# A nanobody against an anticodon-binding domain

A proline, unusual for lying within a helix, marks this site on the anticodon-binding domain-containing protein from Candidatus Uhrbacteria. Its ring and the neighbouring isoleucine make a small nonpolar patch bordered by acidic side chains.

The target sequence: MGVLIEHYAGAFPFWLAPAQVRIATVSEAFIPFATTILDQLTDAGIRAELDDSNEKVGKKIRDAATMKVPWTIVIGQKEVDGGDFKVNVFGQTEDVMIAASELVAKAVEASKFPIV

The starting nanobody (VHH): QVQLVESGGGLVQAGGSLRLSCAASESILNIRFMGWFRQAPGPEREFVATIPLKNDDEYYRNSVKGRFTISRDNAKNTVYLQMNNMKPEDTAVYYCAAIRRDEDDPFMYETYWGQGTQVTVSS

Here is the predicted structure of the unmutated complex.
Amino acid sequence: MGVLIEHYAGAFPFWLAPAQVRIATVSEAFIPFATTILDQLTDAGIRAELDDSNEKVGKKIRDAATMKVPWTIVIGQKEVDGGDFKVNVFGQTEDVMIAASELVAKAVEASKFPIV
Amino acid sequence: QVQLVESGGGLVQAGGSLRLSCAASESILNIRFMGWFRQAPGPEREFVATIPLKNDDEYYRNSVKGRFTISRDNAKNTVYLQMNNMKPEDTAVYYCAAIRRDEDDPFMYETYWGQGTQVTVSS
Repeated sequence: MGVLIEHYAGAFPFWLAPAQVRIATVSEAFIPFATTILDQLTDAGIRAELDDSNEKVGKKIRDAATMKVPWTIVIGQKEVDGGDFKVNVFGQTEDVMIAASELVAKAVEASKFPIV
Repeated sequence: QVQLVESGGGLVQAGGSLRLSCAASESILNIRFMGWFRQAPGPEREFVATIPLKNDDEYYRNSVKGRFTISRDNAKNTVYLQMNNMKPEDTAVYYCAAIRRDEDDPFMYETYWGQGTQVTVSS
């Protein structure tokens, strides 16, 4: 535990993180859709959480970064309409775009224990 | 025991209308949202429309805005989906969903699904 934390600058790698994915909604209107994404992730064994607070999305992203959650996904109109998910990856300045059909598979791949 | 009952599906010509209904069992307490999802051939259910049960802030996927209207009757724990100007791409199994917050985990919701009702739009 301690060695892994130092290696990842005080953050867990995806496969070890207590919360692996945090979903943030732009508004309450997106909670029903976000819940289906949460269910898909948790059904696949991914430790996921939903931030459905009435805060601005920027604050939700900062909160996830403070918690050092590996992936933060924002759910708004574009995602409801079938657009790619914009994934904020902790420690990276650029978001990663993941197709809706690939999200769960990529999360499962990230959760695998690496062979050293 | 059946938790959600959908009805109103069927065959309709392009440009036509259908009205779906979904009654939630009274045993599902503290429903926060009810709504409709649909699944064409393929693995994923896509969002169609939702309405929260405490206010009238209806929400729709863009491809159905102006054509579909969601409404509710809280006395009957029932939601309706009025589908107008239907297109072949609306063909799917339509599922009703009722969503409430999980009592044990504040980050989770419980989702109840209906059995689905087939909607087919012929050209």

All structures and binding changes here were computed, and none was measured. Numbering is sequential along each chain and follows no antibody scheme.

In the starting model, the binder's Phe33, Thr50 and Ile99 surrounded that proline, target Pro32. CDR3 reached toward target Leu50 and Asp52, while the framework met target Thr36, Val80 and Asp81. In each round a script made one or more swaps in the incumbent, the best design so far.

## The proline patch and the CDR3 edge

Round 1 combined Phe33→Ala in CDR1 with Phe107→Leu in CDR3. The binder's Phe33 had covered target Ile31 and Pro32, while Phe107 lay against target Glu49 and shared a backbone hydrogen bond with Leu50. When introduced into this binder, the pair severely impaired predicted binding. The variant could not be placed reliably. Lost aromatic surface may have been responsible, but the swaps were not separated.

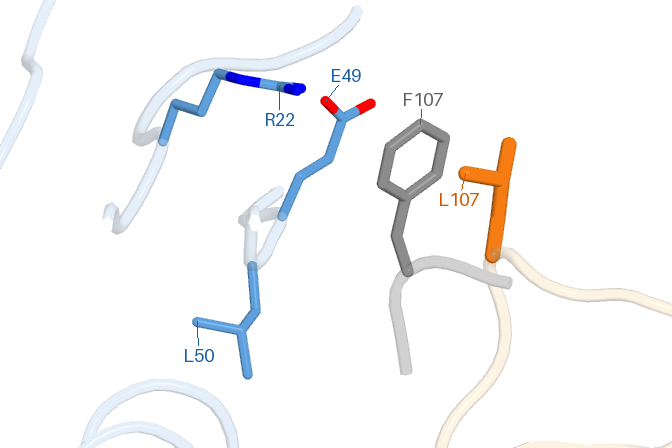
Phe107→Leu near target Arg22, Glu49 and Leu50, with the old side chain gray, the new one orange and target residues blue. Only one of the repeated predictions is pictured each time, with dashes for its possible hydrogen bonds; the text goes by what most predictions agree on, which may be fewer bonds.

Round 2 replaced the same rings, over the proline and beside target Glu49, using Phe33→Tyr and Phe107→Trp. Predicted affinity turned out far lower, again without a dependable pose. Keeping both positions aromatic was insufficient, perhaps because at least one had little room for extra atoms.

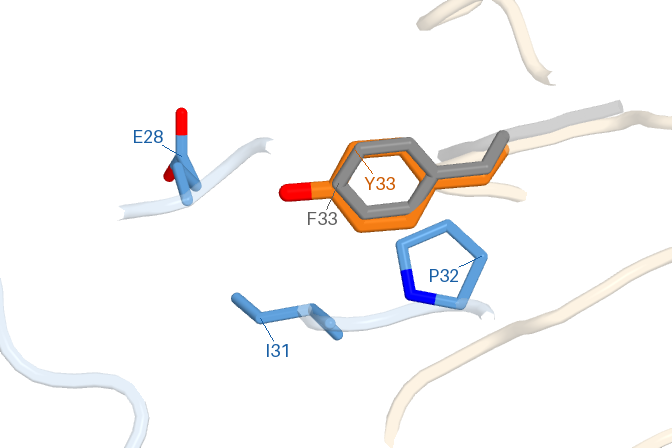
Phe33→Tyr beside target Glu28, Ile31 and Pro32.

Round 3 made Asp105→Asn at a CDR3 position with no lasting hold on the target. Modelled engagement persisted essentially unchanged, and the swap was not kept. The asparagine also stayed clear. Binder Arg32 lost its salt bridge to target Asp52, and binder Phe107 and Met108 stopped resting on target Glu49 and Leu38, which suggested those contacts mattered little.

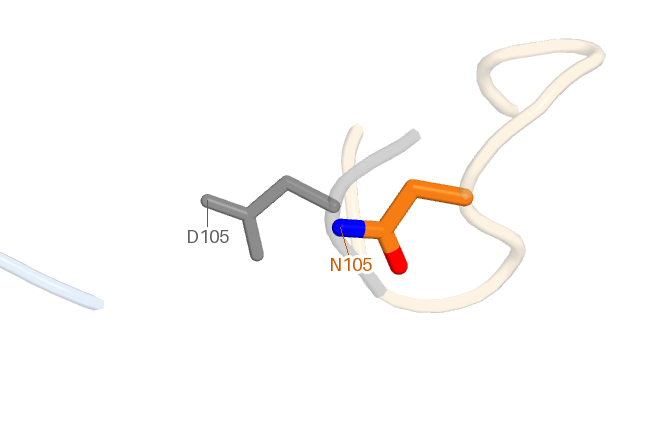
Asp105→Asn, with no target residue near enough to draw.

Round 4 tried Phe33→Thr alone, removing the ring over target Ile31 and Pro32. Where this swap was made, computed affinity fell steeply, and no convincing complex formed. This isolated binder position 33 as sensitive, probably because a short, polar side chain cannot cover the patch as a phenyl ring does.

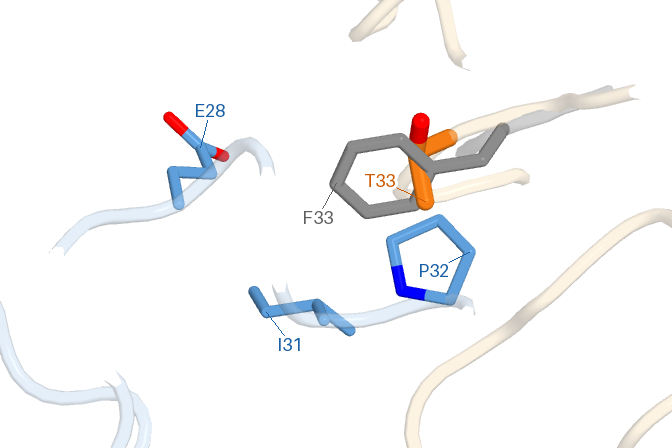
Phe33→Thr beside target Glu28, Ile31 and Pro32.

Round 5 introduced Ile99→Lys in CDR3, where the isoleucine had touched target Pro32. In predicted binding, the variant was impaired, and its placement was uncertain. Despite the acids around the site, a charge seemed poorly suited to a position against the proline ring.

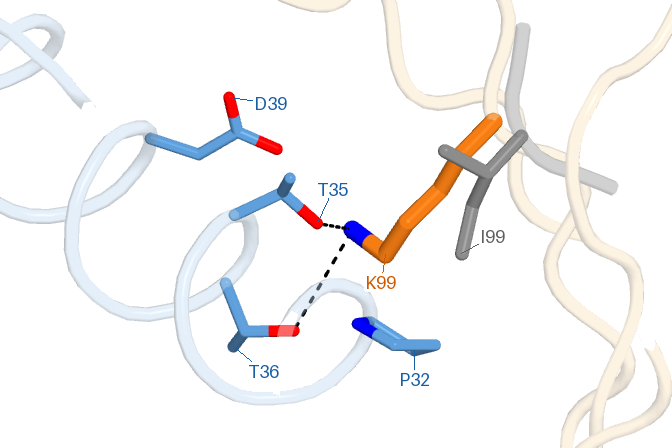
Ile99→Lys among target Pro32, Thr35, Thr36 and Asp39.

## Around target Ile31 and Asp52

Round 6 made Tyr109→Glu in CDR3. The tyrosine had lain against target Ile31, Thr35, Leu50 and Asp52, hydrogen bonding to the last. With glutamate engineered in, the target was predicted to find the binder a roughly unchanged partner. The pose, however, was different: Glu109 met target Pro13 and hydrogen bonded to the backbone of Phe14. The tie therefore gave no evidence that glutamate suited the original site, and the incumbent stayed.

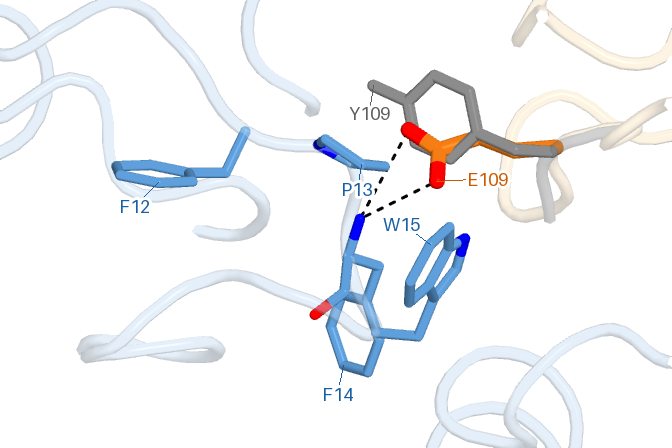
Tyr109→Glu near target Phe12, Pro13, Phe14 and Trp15, with the old binder laid onto the new pose.

In round 7, Arg32→Asn replaced the CDR1 residue that formed salt bridges with target Glu28 and Asp52. Once introduced, it greatly impaired modelled binding and left no trustworthy pose. A short, neutral amide presumably could not complement this acidic edge as the long, positive arginine had.

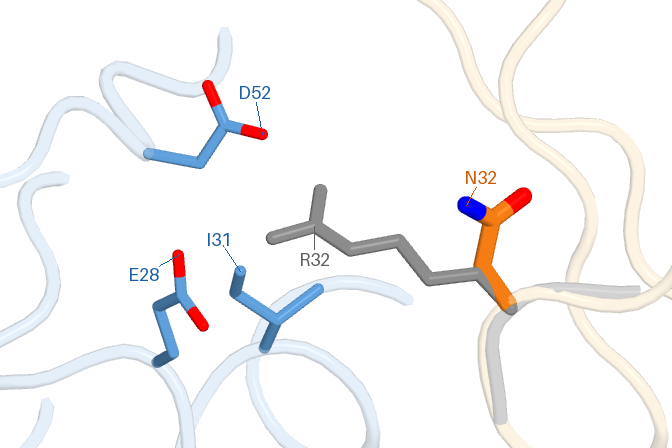
Arg32→Asn laid onto the earlier pose, near target Glu28, Ile31 and Asp52.

Round 8 paired Asn30→Ser in CDR1 with Glu103→Pro in CDR3, neither position being in regular contact with the target. Computed affinity following the swaps turned out about the same. The new residues also stayed off the interface, the likely reason they were tolerated, and neither was carried forward.

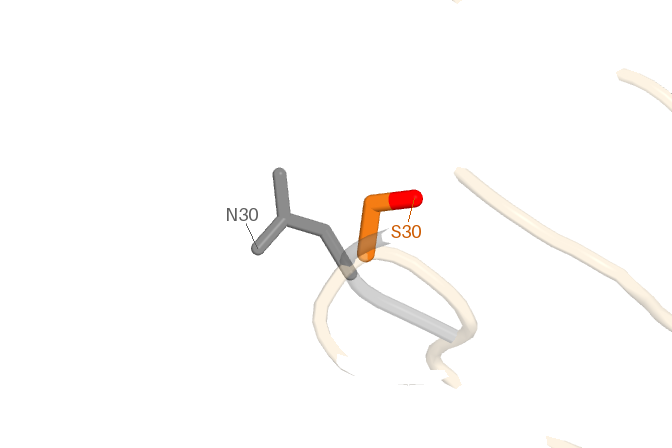
Asn30→Ser, with no target residue within drawing distance.

Round 9 tried Tyr109→Val, taking away the ring that spanned target Ile31, Thr35, Leu50 and Asp52. Predicted engagement waned sharply, and the binder found no settled position. Valine probably lacked both the reach for the original site and the polar group that glutamate had used in its alternative pose.

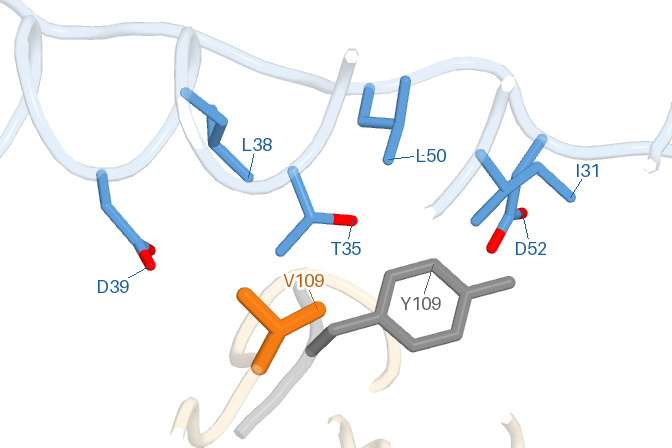
Tyr109→Val with target Ile31, Thr35, Leu50 and Asp52 among the surrounding residues.

Round 10 combined Ile99→Leu, Phe107→Tyr and Tyr109→Trp. The old residues had met, respectively, target Pro32, Glu49 and Leu50, and the surface around Ile31 and Asp52. Where these swaps were made, predicted affinity climbed, and the variant became the incumbent.

Leu99 now touched target Ile31 and Thr35 as well as Pro32. Trp109 rested on Ile31 and kept the hydrogen bond to Asp52, an indole NH being a donor like a tyrosine hydroxyl. Tyr107 made no persistent contact, and the links from binder Arg32 to Asp52 and from Met108 to target Leu38 disappeared. A better fit over the nonpolar patch was a plausible cause, though no single swap could be credited.

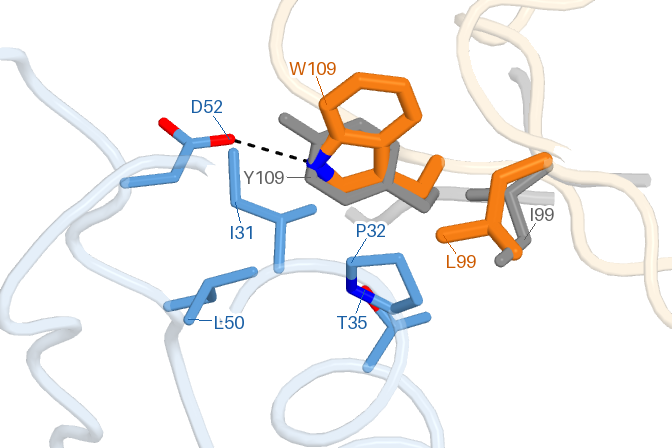
Tyr109→Trp and Ile99→Leu against target Ile31, Pro32, Thr35, Leu50 and Asp52.

## The rim of the interface

Round 11 put Asn30→Ser together with Lys54→Ser in CDR2; neither old residue touched the target consistently. With both engineered in, the binder was expected to be a far looser partner, and it could not be docked with confidence. The contacts did not explain this. Ser30 had been tolerated in round 8, on a different background, so suspicion fell on losing Lys54, whose charge may have complemented target Glu28 from a distance.

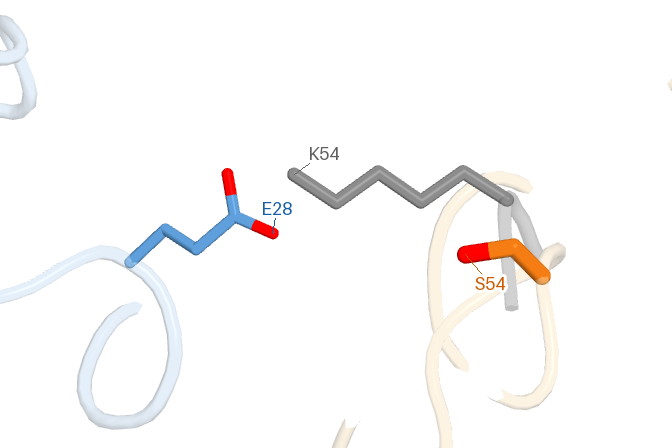
Lys54→Ser laid onto the earlier pose, near target Glu28.

Round 12 made Met108→Arg, at a CDR3 residue that had by then drifted off the target. When introduced into the incumbent, it improved predicted binding and was kept. The arginine only grazed target Ala48, and a contact between binder Glu44 and target Ser101 was lost. Added positive charge near an acidic surface may have helped, but the direct contacts offered little explanation.

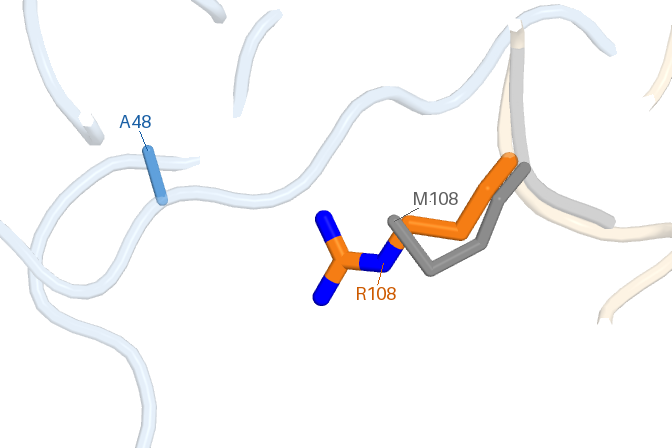
Met108→Arg beside target Ala48.

## Along the helix from target Glu28 to Asp39

Round 13 joined Tyr59→Ser in CDR2 with Leu99→Trp. The tyrosine had leaned on target Ala29, Phe30 and Gln77, hydrogen bonding to the glutamine, and the leucine now lay on Pro32 and Thr35. Modelled engagement intensified, and both swaps passed into the incumbent.

Ser59 only brushed Ala29 and Phe30, while Trp99 covered Pro32 and Thr35. Hydrogen bonds were gained from the backbone of binder Tyr60 to Gln77 and from binder Thr111 to target Asp39. The broad indole may have fitted the helix better, or the small serine may have let the neighbouring backbone approach; this round could not distinguish them.

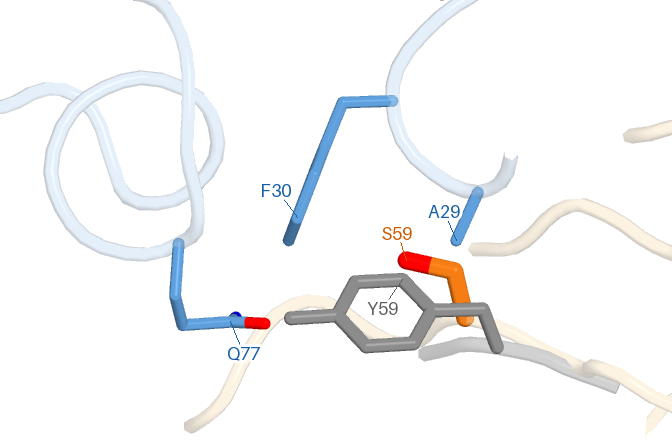
Tyr59→Ser beside target Ala29, Phe30 and Gln77.

Round 14 tried Ile31→Phe in the binder's CDR1, at a position lacking any stable target contact. With this swap made, computed affinity was more or less preserved, and the incumbent stayed. The phenylalanine found no partner either, which probably explained the tie, although binder Phe47 left the target's Phe33 and the bond from Thr111 to target Asp39 lapsed.

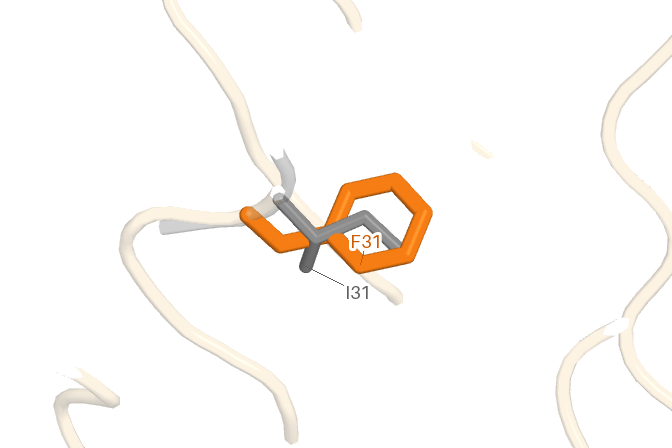
Binder Ile31→Phe, with no target residue close enough to show.

Round 15 made Pro52→Val in CDR2, where the proline had no regular partner on the target. In predicted binding, the variant was about unchanged and was not kept. Val52 skimmed target Glu28, which also regained a salt bridge from binder Arg32 and met binder Phe33, while Trp99 hydrogen bonded to target Thr35. The same Phe47 and Thr111 contacts were lost as in round 14, so gains and losses may have cancelled.

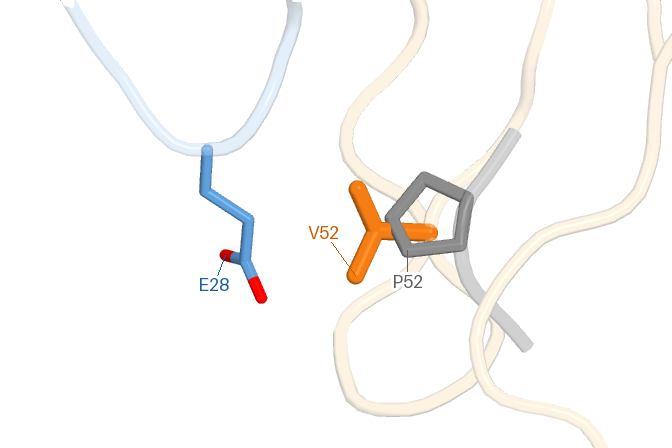
Pro52→Val beside target Glu28.

Round 16 combined Phe33→Arg, at the ring covering target Ile31 and Pro32, with Asp57→Arg, at a CDR2 residue that just reached target Ala29. The target was predicted to find this a much looser partner, and no credible pose emerged. Extra positive charge was evidently no general remedy. Given round 4, losing the ring was the likelier cause, though Arg57 could have contributed.

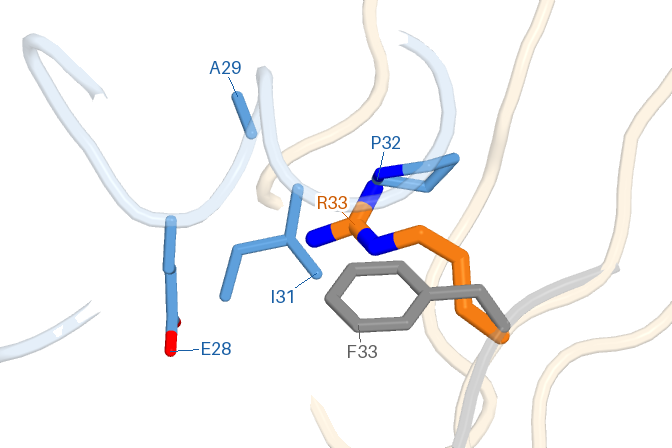
Phe33→Arg laid onto the earlier pose, near target Glu28, Ala29, Ile31 and Pro32.

In round 17, Thr111→Ile replaced the CDR3 residue hydrogen bonded to target Asp39. Its introduction badly impaired computed binding and left the pose unresolved. That bond had lapsed harmlessly in rounds 14 and 15, so the trouble more likely came from putting a larger, nonpolar side chain beside the carboxylate.

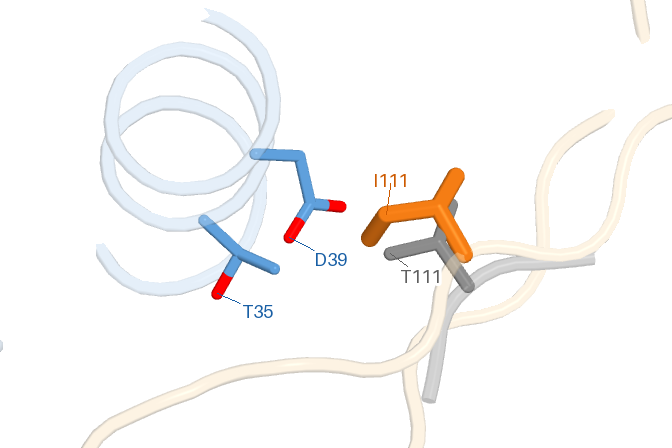
Thr111→Ile laid onto the earlier pose, near target Thr35 and Asp39.

Round 18 brought together Pro52→Val, Lys54→Asp and Trp99→Leu. Of the old residues, only the tryptophan had held steadily to the target, at Pro32 and Thr35. Predicted affinity turned out far lower, with no reliable placement. Val52 had been tolerated alone and Leu99 had served in earlier incumbents, which pointed toward the charge reversal at 54, consistent with round 11. Leucine might also have been inadequate once Tyr59 was gone.

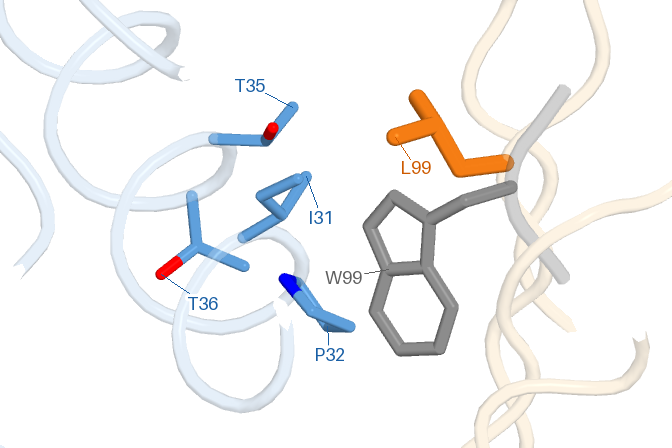
Trp99→Leu laid onto the earlier pose, near target Ile31, Pro32, Thr35 and Thr36.

## The whole interface

The best design was the incumbent from round 13, which differed from the start by Tyr59→Ser, Ile99→Trp, Phe107→Tyr, Met108→Arg and Tyr109→Trp. Its predicted binding was far better than the starting nanobody's, and its interface was modelled with confidence.

Its sequence: QVQLVESGGGLVQAGGSLRLSCAASESILNIRFMGWFRQAPGPEREFVATIPLKNDDESYRNSVKGRFTISRDNAKNTVYLQMNNMKPEDTAVYYCAAWRRDEDDPYRWETYWGQGTQVTVSS

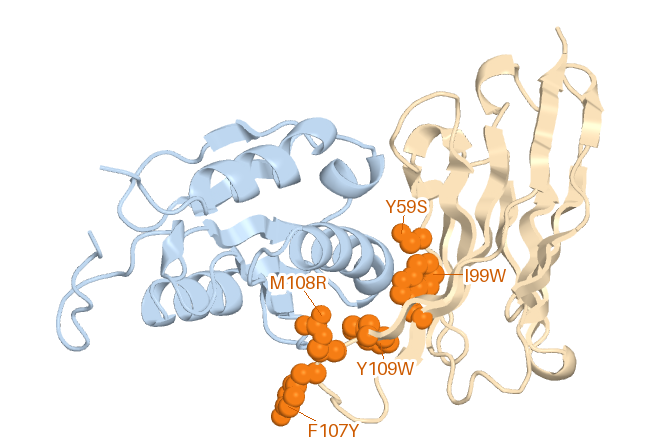
The whole final complex, with the target pale blue, the binder pale orange and the side chains that differ from the start as orange spheres.

The predictions favoured nonpolar cover for target Ile31 and Pro32: phenylalanine at binder position 33, a large hydrophobic residue such as tryptophan at 99, and Thr50 alongside. At 109 they favoured an aromatic ring able to donate a hydrogen bond to target Asp52, which also paired with binder Arg101. Both new tryptophans arrived with other swaps, so their individual worth remained uncertain.

The framework supplied the rest of the interface and was never varied. Binder Phe37, Phe47 and Trp113 lay over target Phe33, Thr36 and Val80; binder Tyr60, Arg61 and Asn62 hydrogen bonded around target Gln77 and Asp81; and binder Glu44 again reached target Ser101.

Toward the acidic border, the predictions favoured a small, polar threonine at 111 and positive side chains at 32, 108 and probably 54, even though these basic residues made no firm contact in the final model. They argued against replacing the binder's Phe33, putting a charge at 99, shrinking 109 to a small aliphatic residue, setting nonpolar bulk beside target Asp39, or stripping positive charge from the rim.